Substitutions in a nanobody designed against PqqD

A helix of PqqD, the pyrroloquinoline quinone biosynthesis peptide chaperone of Sedimenticola, holds out a positively charged lysine at the rim of a hydrophobic patch. Nearby runs a strand whose backbone is open to hydrogen bonding. Structures and changes in binding alike come from a predictive model here, not from laboratory measurement.

Target sequence: MTVQDVPFNLNDRPVLNSVFLFRWEEQEQAFLLLYPEGIIKLNDSAGNILKLCDGEKTLAVIIAELKSLFGSDDIEGDIYNFMEVAHGKGWIEAKN

Starting nanobody: EVKLVESGGGLVQPGGSLRLSCAASGFAVSTATMAWYRQTPGKQRDLVADITTGGITNYGDSVKGRFTISRDNTKNTVYLQMNSLKPEDTAVYYCTAIRSDPDIPDTAYISWGQGTQVTVSS

Here is the predicted structure of the unmutated complex.
């Protein structure tokens, strides 16, 4: 039986992997992840989610803030999917 | 791990030629937009040439007709042939790869090497 695990639950505190610096770049009009070998230019949704991944906010708080930011209550599944993908890429880690 | 290693820079007289090479590892150059940028101290990095995944080439106005970008997929290498070199071509030349994220739309990885110095002087 295959178990599909979400890498995070509501009490986890997602945090950006310390190898990255997170920044808004005005000339690119985009959020960036900077690391020694390059840059990741993010779409707006990815950037706004990662902005909240500070290791202090729980996923529950992050979801609530994103619902307010995007003006939509129907985004939880998309947030969980993003968190799983981002974790698999090594962009974020779970904390607690 | 993605790596780009530039080579072929050096000192050359005006009117001369150089061929720069960019050896890539960790991805296939055929799957990325590959580019050469150049930078002089204190100035912004300028696009010299690029080649898309479909093979379409573009050149900066100051180098058009003199420089040629090409790609050898079997050697996983990108080249910049530089002819009729001028002193204003003096710069550090950087190979750059722009790769799309396969899972997250409108998300791109931008990587570059350490650069290779080209000096054109009489």

Numbering is sequential along each chain, not by an antibody scheme. The nanobody meets the site mainly through its CDR3 loop. Its Asp101 and Asp103 pair with the lysine, target Lys89, its Ile104 rests on the patch, and its residues 108 to 110 follow the strand. Substitutions are always in the nanobody, in CDR3 unless noted. Each design is built on and compared with the best so far, called the template.

The first design is Tyr109Phe/Ile110Leu. In the template, Tyr109 lies against target Ile40, and Ile110 shares a backbone hydrogen bond with target Ile39. Computed binding goes down sharply. The nanobody docks differently, with Phe109 against target Lys89 and Leu110 bonded to that lysine's backbone, among target Asn17, Val19, Phe20 and Gly90. Even conservative changes, it seems, can unsettle the strand pairing.

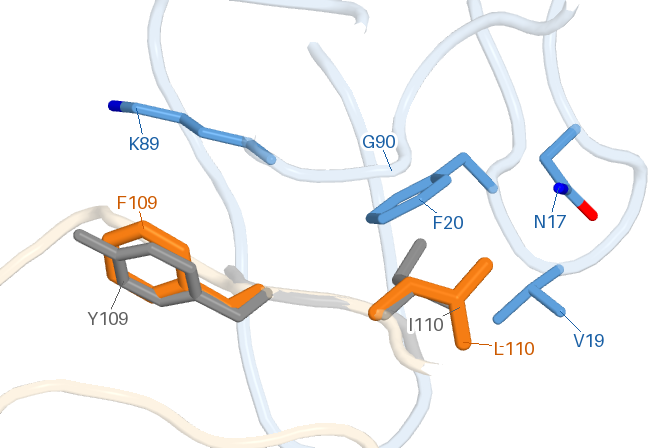
Tyr109Phe/Ile110Leu in the new pose, with old side chains gray, new ones orange, and target Asn17, Val19, Phe20, Lys89 and Gly90 blue. Here and below, any dashes link polar atoms that lie close in one sampled model; the text counts only contacts that most of the models share.

Asp101Trp/Asp103Trp replaces both aspartates that form salt bridges with target Lys89. It is predicted to be strongly deleterious. The model finds no reliable placement for the nanobody, plausibly because tryptophan adds bulk and offers the lysine no opposite charge.

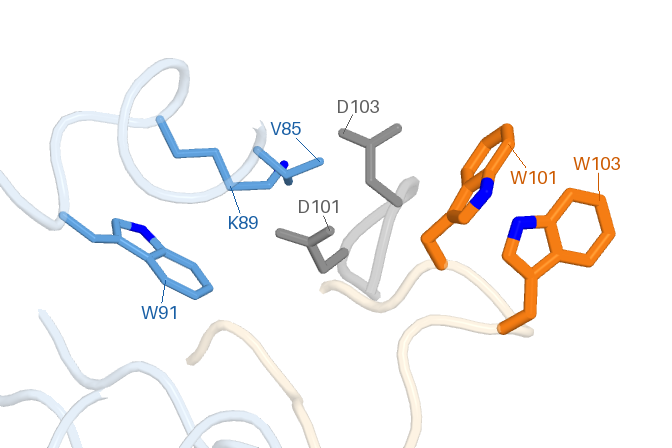
Asp101Trp/Asp103Trp beside target Val85, Lys89 and Trp91.

Thr33Tyr/Asp103Tyr changes a CDR1 threonine with no consistent target contact, along with the aspartate that both leans on target Lys89 and pairs with its charge. By the model, this design is far less likely to bind. Its position is uncertain. The missing salt bridge is the readier explanation, though an effect of Tyr33 cannot be excluded.

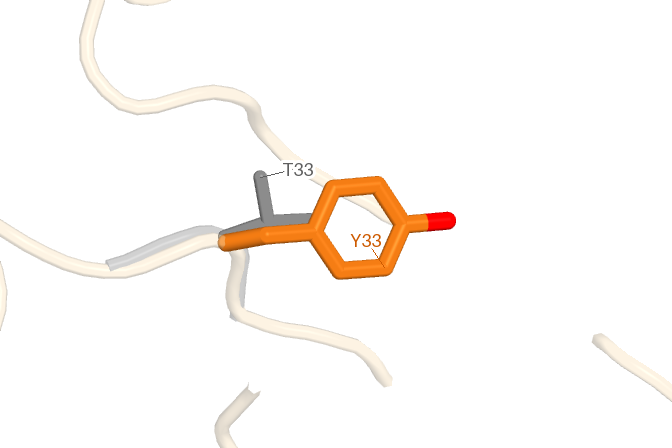
Thr33Tyr, with no target residue near enough to draw.

In Pro102Trp/Ile104Met, the original proline only grazes target Lys89, while the isoleucine nestles among target Phe82, Val85, Lys89 and Trp91. Computed binding falls steeply, and no dependable complex emerges. Proline may hold the loop in shape, and flexible methionine may fit the patch less well than branched isoleucine.

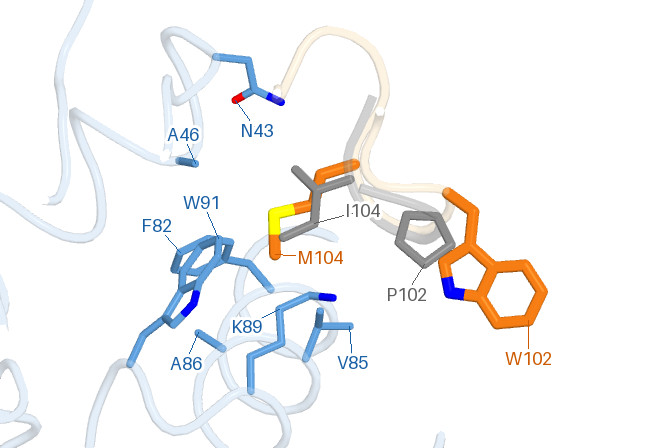
Pro102Trp/Ile104Met with target Phe82, Val85, Lys89 and Trp91.

Asp101Asn/Ile104Val alters a salt bridge partner of target Lys89 and the same isoleucine on the patch. The pair is predicted to be highly deleterious, leaving the docking unresolved. Asparagine removes a charge and valine a single carbon, which suggests that at least one of these positions has little tolerance.

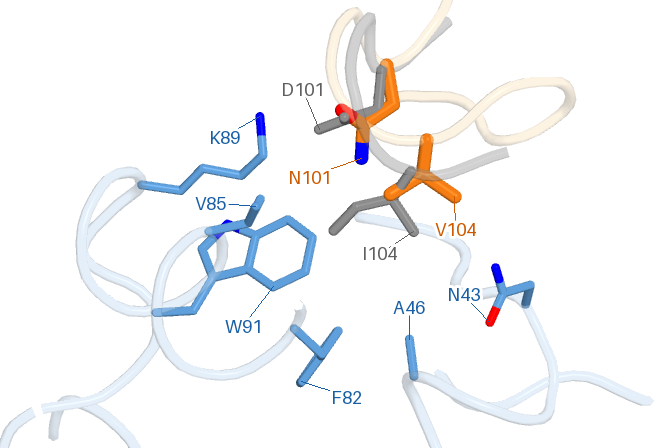
Asp101Asn/Ile104Val near target Phe82, Val85, Lys89 and Trp91.

Tyr109Arg/Ser111Thr replaces the tyrosine on target Ile40 and a serine that brushes target Glu37. The model makes binding much less likely and cannot place the nanobody with confidence. A charged arginine is probably a poor cover for the hydrophobic Ile40.

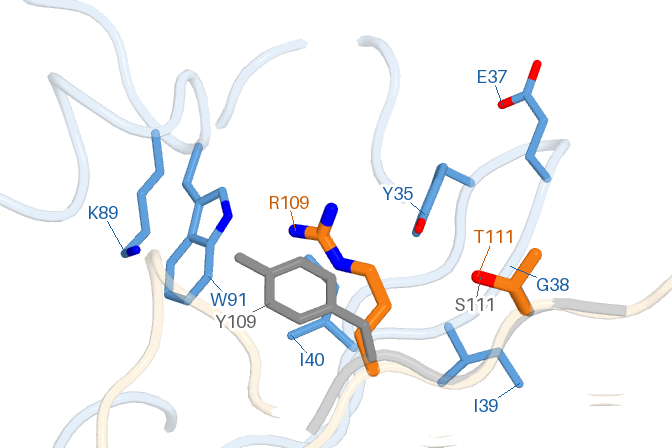
Tyr109Arg/Ser111Thr alongside target Tyr35, Glu37 and Ile40.

Asp103Met/Tyr109Trp changes residues that contact target Lys89 and Ile40, respectively. Computed binding goes down. Met103 now lies on target Val85, Trp109 spreads over target Tyr35, Ile40 and Trp91, and the nanobody's framework Trp112 reaches target Gly38. The added packing may be too little to repay the lost salt bridge: more contact need not mean a better design.

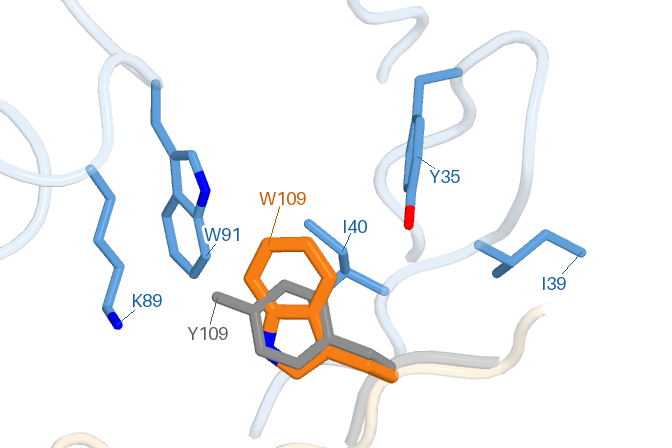
Tyr109Trp among target Tyr35, Ile40 and Trp91.

Asp101Gln/Thr107Lys replaces a partner of target Lys89 and a threonine that touches target Leu42 and hydrogen bonds to the backbone of target Asn43. The predicted effect is severely deleterious, with no trustworthy pose. Removing a negative charge and adding a positive one likely suits neither the target's lysine nor its leucine.

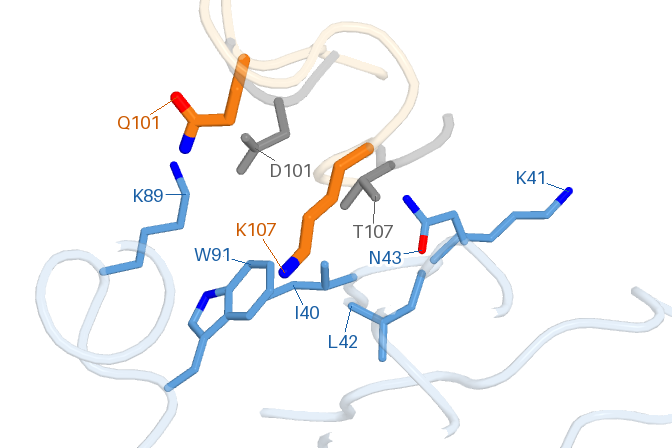
Asp101Gln/Thr107Lys with target Leu42, Asn43, Lys89 and Trp91.

Thr107Ile/Tyr109Leu changes that same threonine, beside target Leu42 and Asn43, and the tyrosine on target Ile40. It is predicted to be beneficial and becomes the template. Ile107 gives up the hydrogen bond but fits against target Leu42, Asn43 and Trp91, while Leu109 keeps the contact with Ile40. Elsewhere in the nanobody, Ile110 now rests on target Ile39, Trp112 hydrogen bonds to the backbone of target Pro36 and Glu37, and Glu1 no longer sits near the like charge of Glu37. Medium-sized aliphatic side chains may match this nonpolar surface and let the loop settle along the strand, although neither substitution can be credited alone.

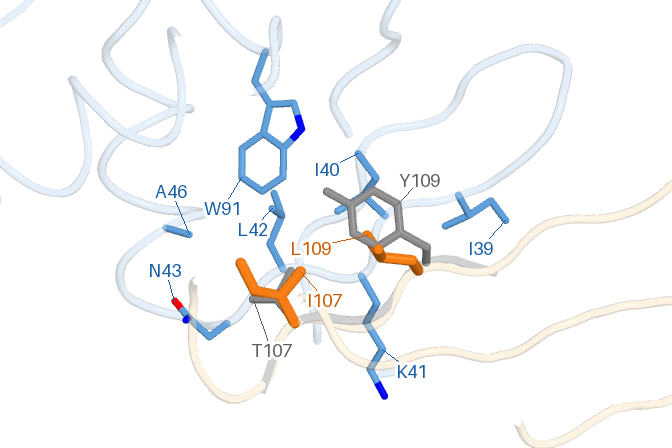
Thr107Ile/Tyr109Leu beside target Ile40, Leu42, Asn43 and Trp91.

Ile104Asn/Asp106Asn alters the isoleucine on the hydrophobic patch and an aspartate that skims target Lys41, Leu42 and Asn43. Computed binding drops far below that of the new template, and the model settles on no clear arrangement. Burying a polar amide in the patch would be costly, a likely cause.

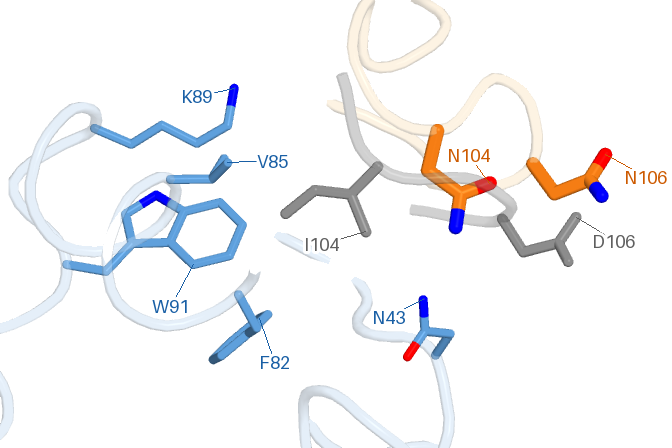
Ile104Asn/Asp106Asn near target Asn43, Phe82, Val85 and Trp91.

Pro105Gln/Ala108Val changes two residues that hydrogen bond through their backbones, to target Asn43 and Lys41 respectively. This design is more likely to bind, by the model, and both substitutions join Ile107 and Leu109 in the template. The same bonds persist and no new contact appears, so the contacts do not explain the gain. Valine's preference for strand conformations may contribute.

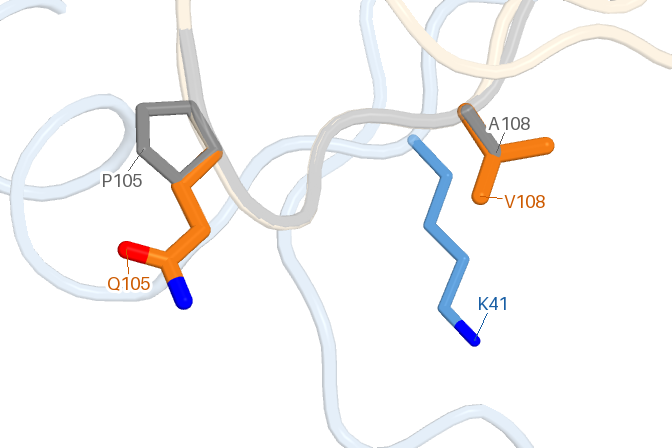
Pro105Gln/Ala108Val with target Lys41.

Asp103Lys/Asp106Glu replaces a salt bridge partner of target Lys89 and the aspartate lying loosely by target Asn43. Computed binding goes down a long way, with no convincing placement. The charge reversal at 103 presumably turns attraction to the lysine into repulsion.

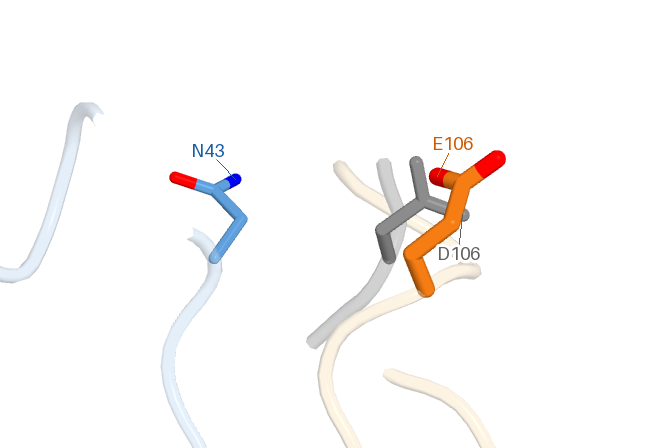
Asp106Glu next to target Asn43.

Val108Arg/Ile110Ser changes the residues whose backbones pair with target Lys41 and Ile39, the latter also touched by the Ile110 side chain. It is predicted to be strongly deleterious, and the pose is undetermined. Arginine may be repelled by Lys41, while serine offers Ile39 little hydrophobic surface.

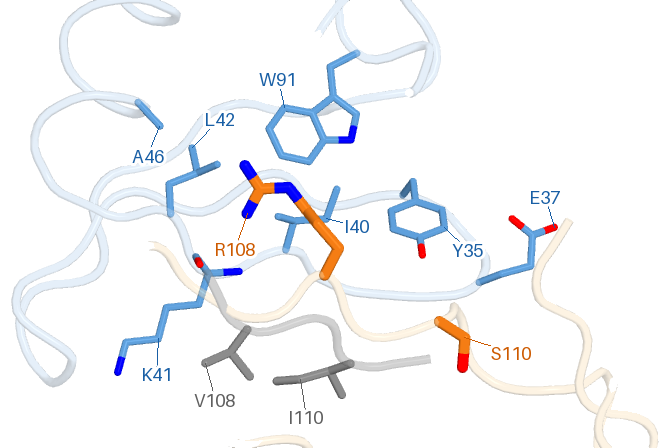
Val108Arg/Ile110Ser near target Tyr35, Ile40, Lys41 and Leu42.

Ile110Val/Ser111Tyr replaces the isoleucine on target Ile39 and a serine in faint contact with target Tyr35, Glu37 and Gly38. Binding becomes far less likely in the model. Val110 keeps the backbone bond but loses the packing against Ile39, and Tyr111 engages the target no more than serine does. The shorter side chain at 110 may thus cost something that the tyrosine does not repay.

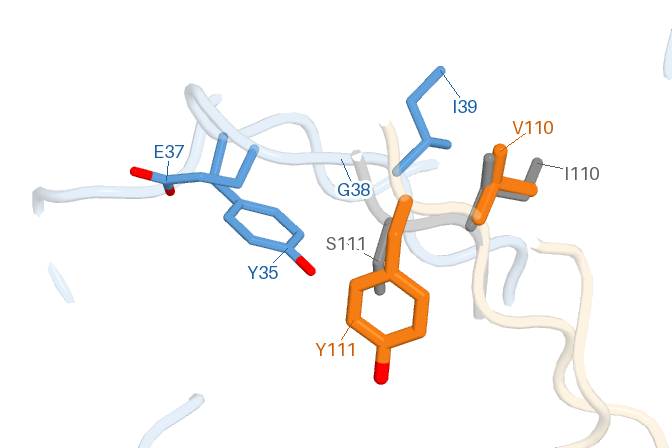
Ile110Val/Ser111Tyr with target Tyr35, Glu37, Gly38 and Ile39.

Val108Leu/Ile110Gln again changes the partners of target Lys41 and Ile39. Computed binding falls sharply. Both backbone bonds survive and Leu108 gains contact with Lys41, but Gln110 does not pack against Ile39. The nanobody's Trp112 also loses its bond to target Pro36 and its packing on target Glu37, suggesting that this end of the interface loosens.

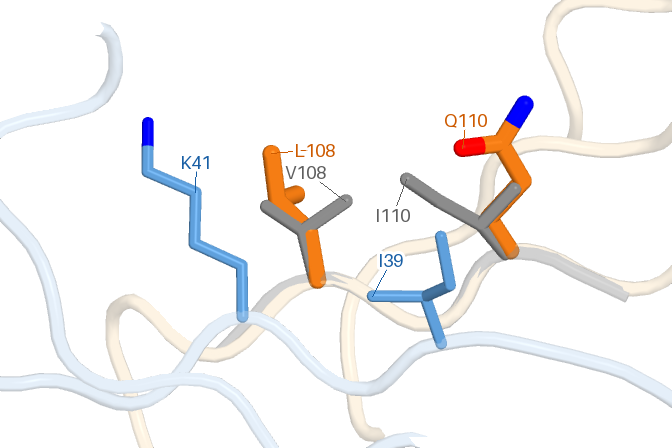
Val108Leu/Ile110Gln opposite target Ile39 and Lys41.

Asp106Gln/Ser111Asn alters two residues with only glancing contacts, around target Asn43 and Glu37 respectively. The change is predicted to be highly deleterious. Gln106 stays peripheral, and Asn111 hydrogen bonds to target Tyr35 and the backbone of Glu37. However, the nanobody shifts, and its Ile104 loses contact with target Lys89. The new bonds may come at the expense of the fit on the patch.

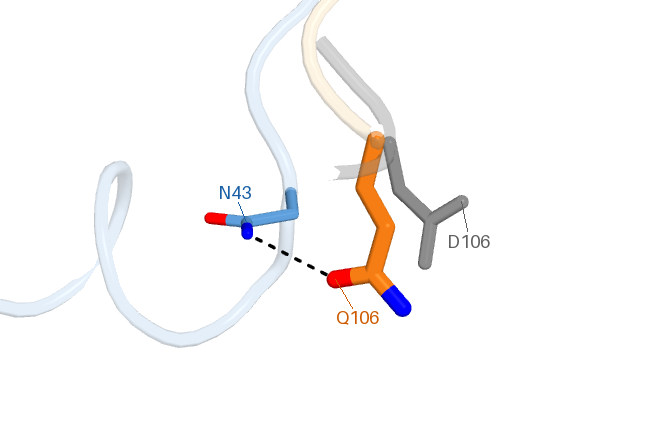
Asp106Gln beside target Asn43.

Asp101Glu/Ile110Gln replaces an aspartate paired with target Lys89 and the isoleucine on target Ile39. By the model, the design is much less likely to bind and has no secure pose. Glutamate keeps the charge but may reach too far, and glutamine probably covers Ile39 poorly.

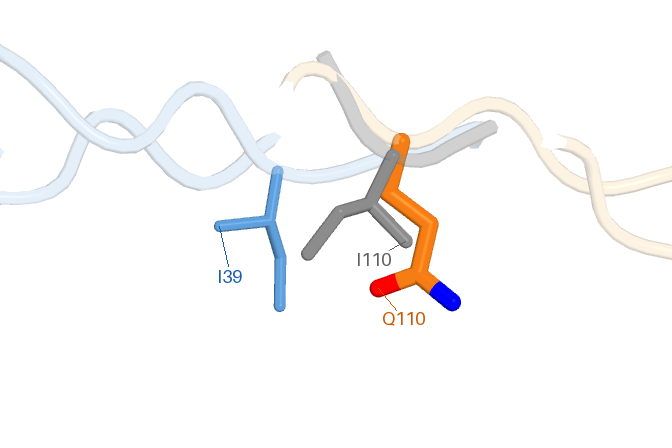
Ile110Gln next to target Ile39.

The best design overall carries Pro105Gln/Thr107Ile/Ala108Val/Tyr109Leu. Its computed binding is far above that of the starting nanobody, and its interface is predicted with confidence.

Final sequence: EVKLVESGGGLVQPGGSLRLSCAASGFAVSTATMAWYRQTPGKQRDLVADITTGGITNYGDSVKGRFTISRDNTKNTVYLQMNSLKPEDTAVYYCTAIRSDPDIQDIVLISWGQGTQVTVSS

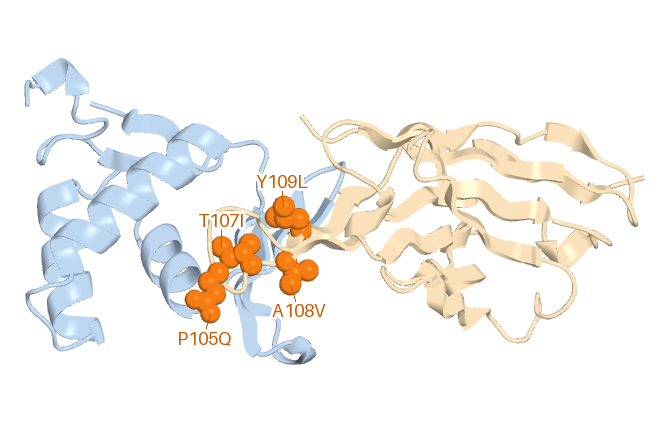
The whole final complex, with the target pale blue, the nanobody pale orange, and side chains that differ from the start as orange spheres.

Against this target, the predictions favor a CDR3 that engages the lysine, the patch and the strand together. That means aspartates at 101 and 103 for target Lys89, isoleucine at 104 for target Phe82, Val85 and Trp91, and aliphatic residues at 107 and 109 for target Leu42, Trp91 and Ile40. Along the strand, they favor Val108 and Ile110 pairing with the backbone of target Lys41 and Ile39, flanked by backbone bonds from the nanobody's Gln105 and Trp112. Because substitutions come in pairs, each single preference is an inference.

The predictions disfavor removing or reversing the negative charges, adding positive ones at 107 to 109, and replacing Ile104 or Ile110, even with close relatives. Extra packing or hydrogen bonds are not expected to help when they cost a salt bridge or the fit of those isoleucines.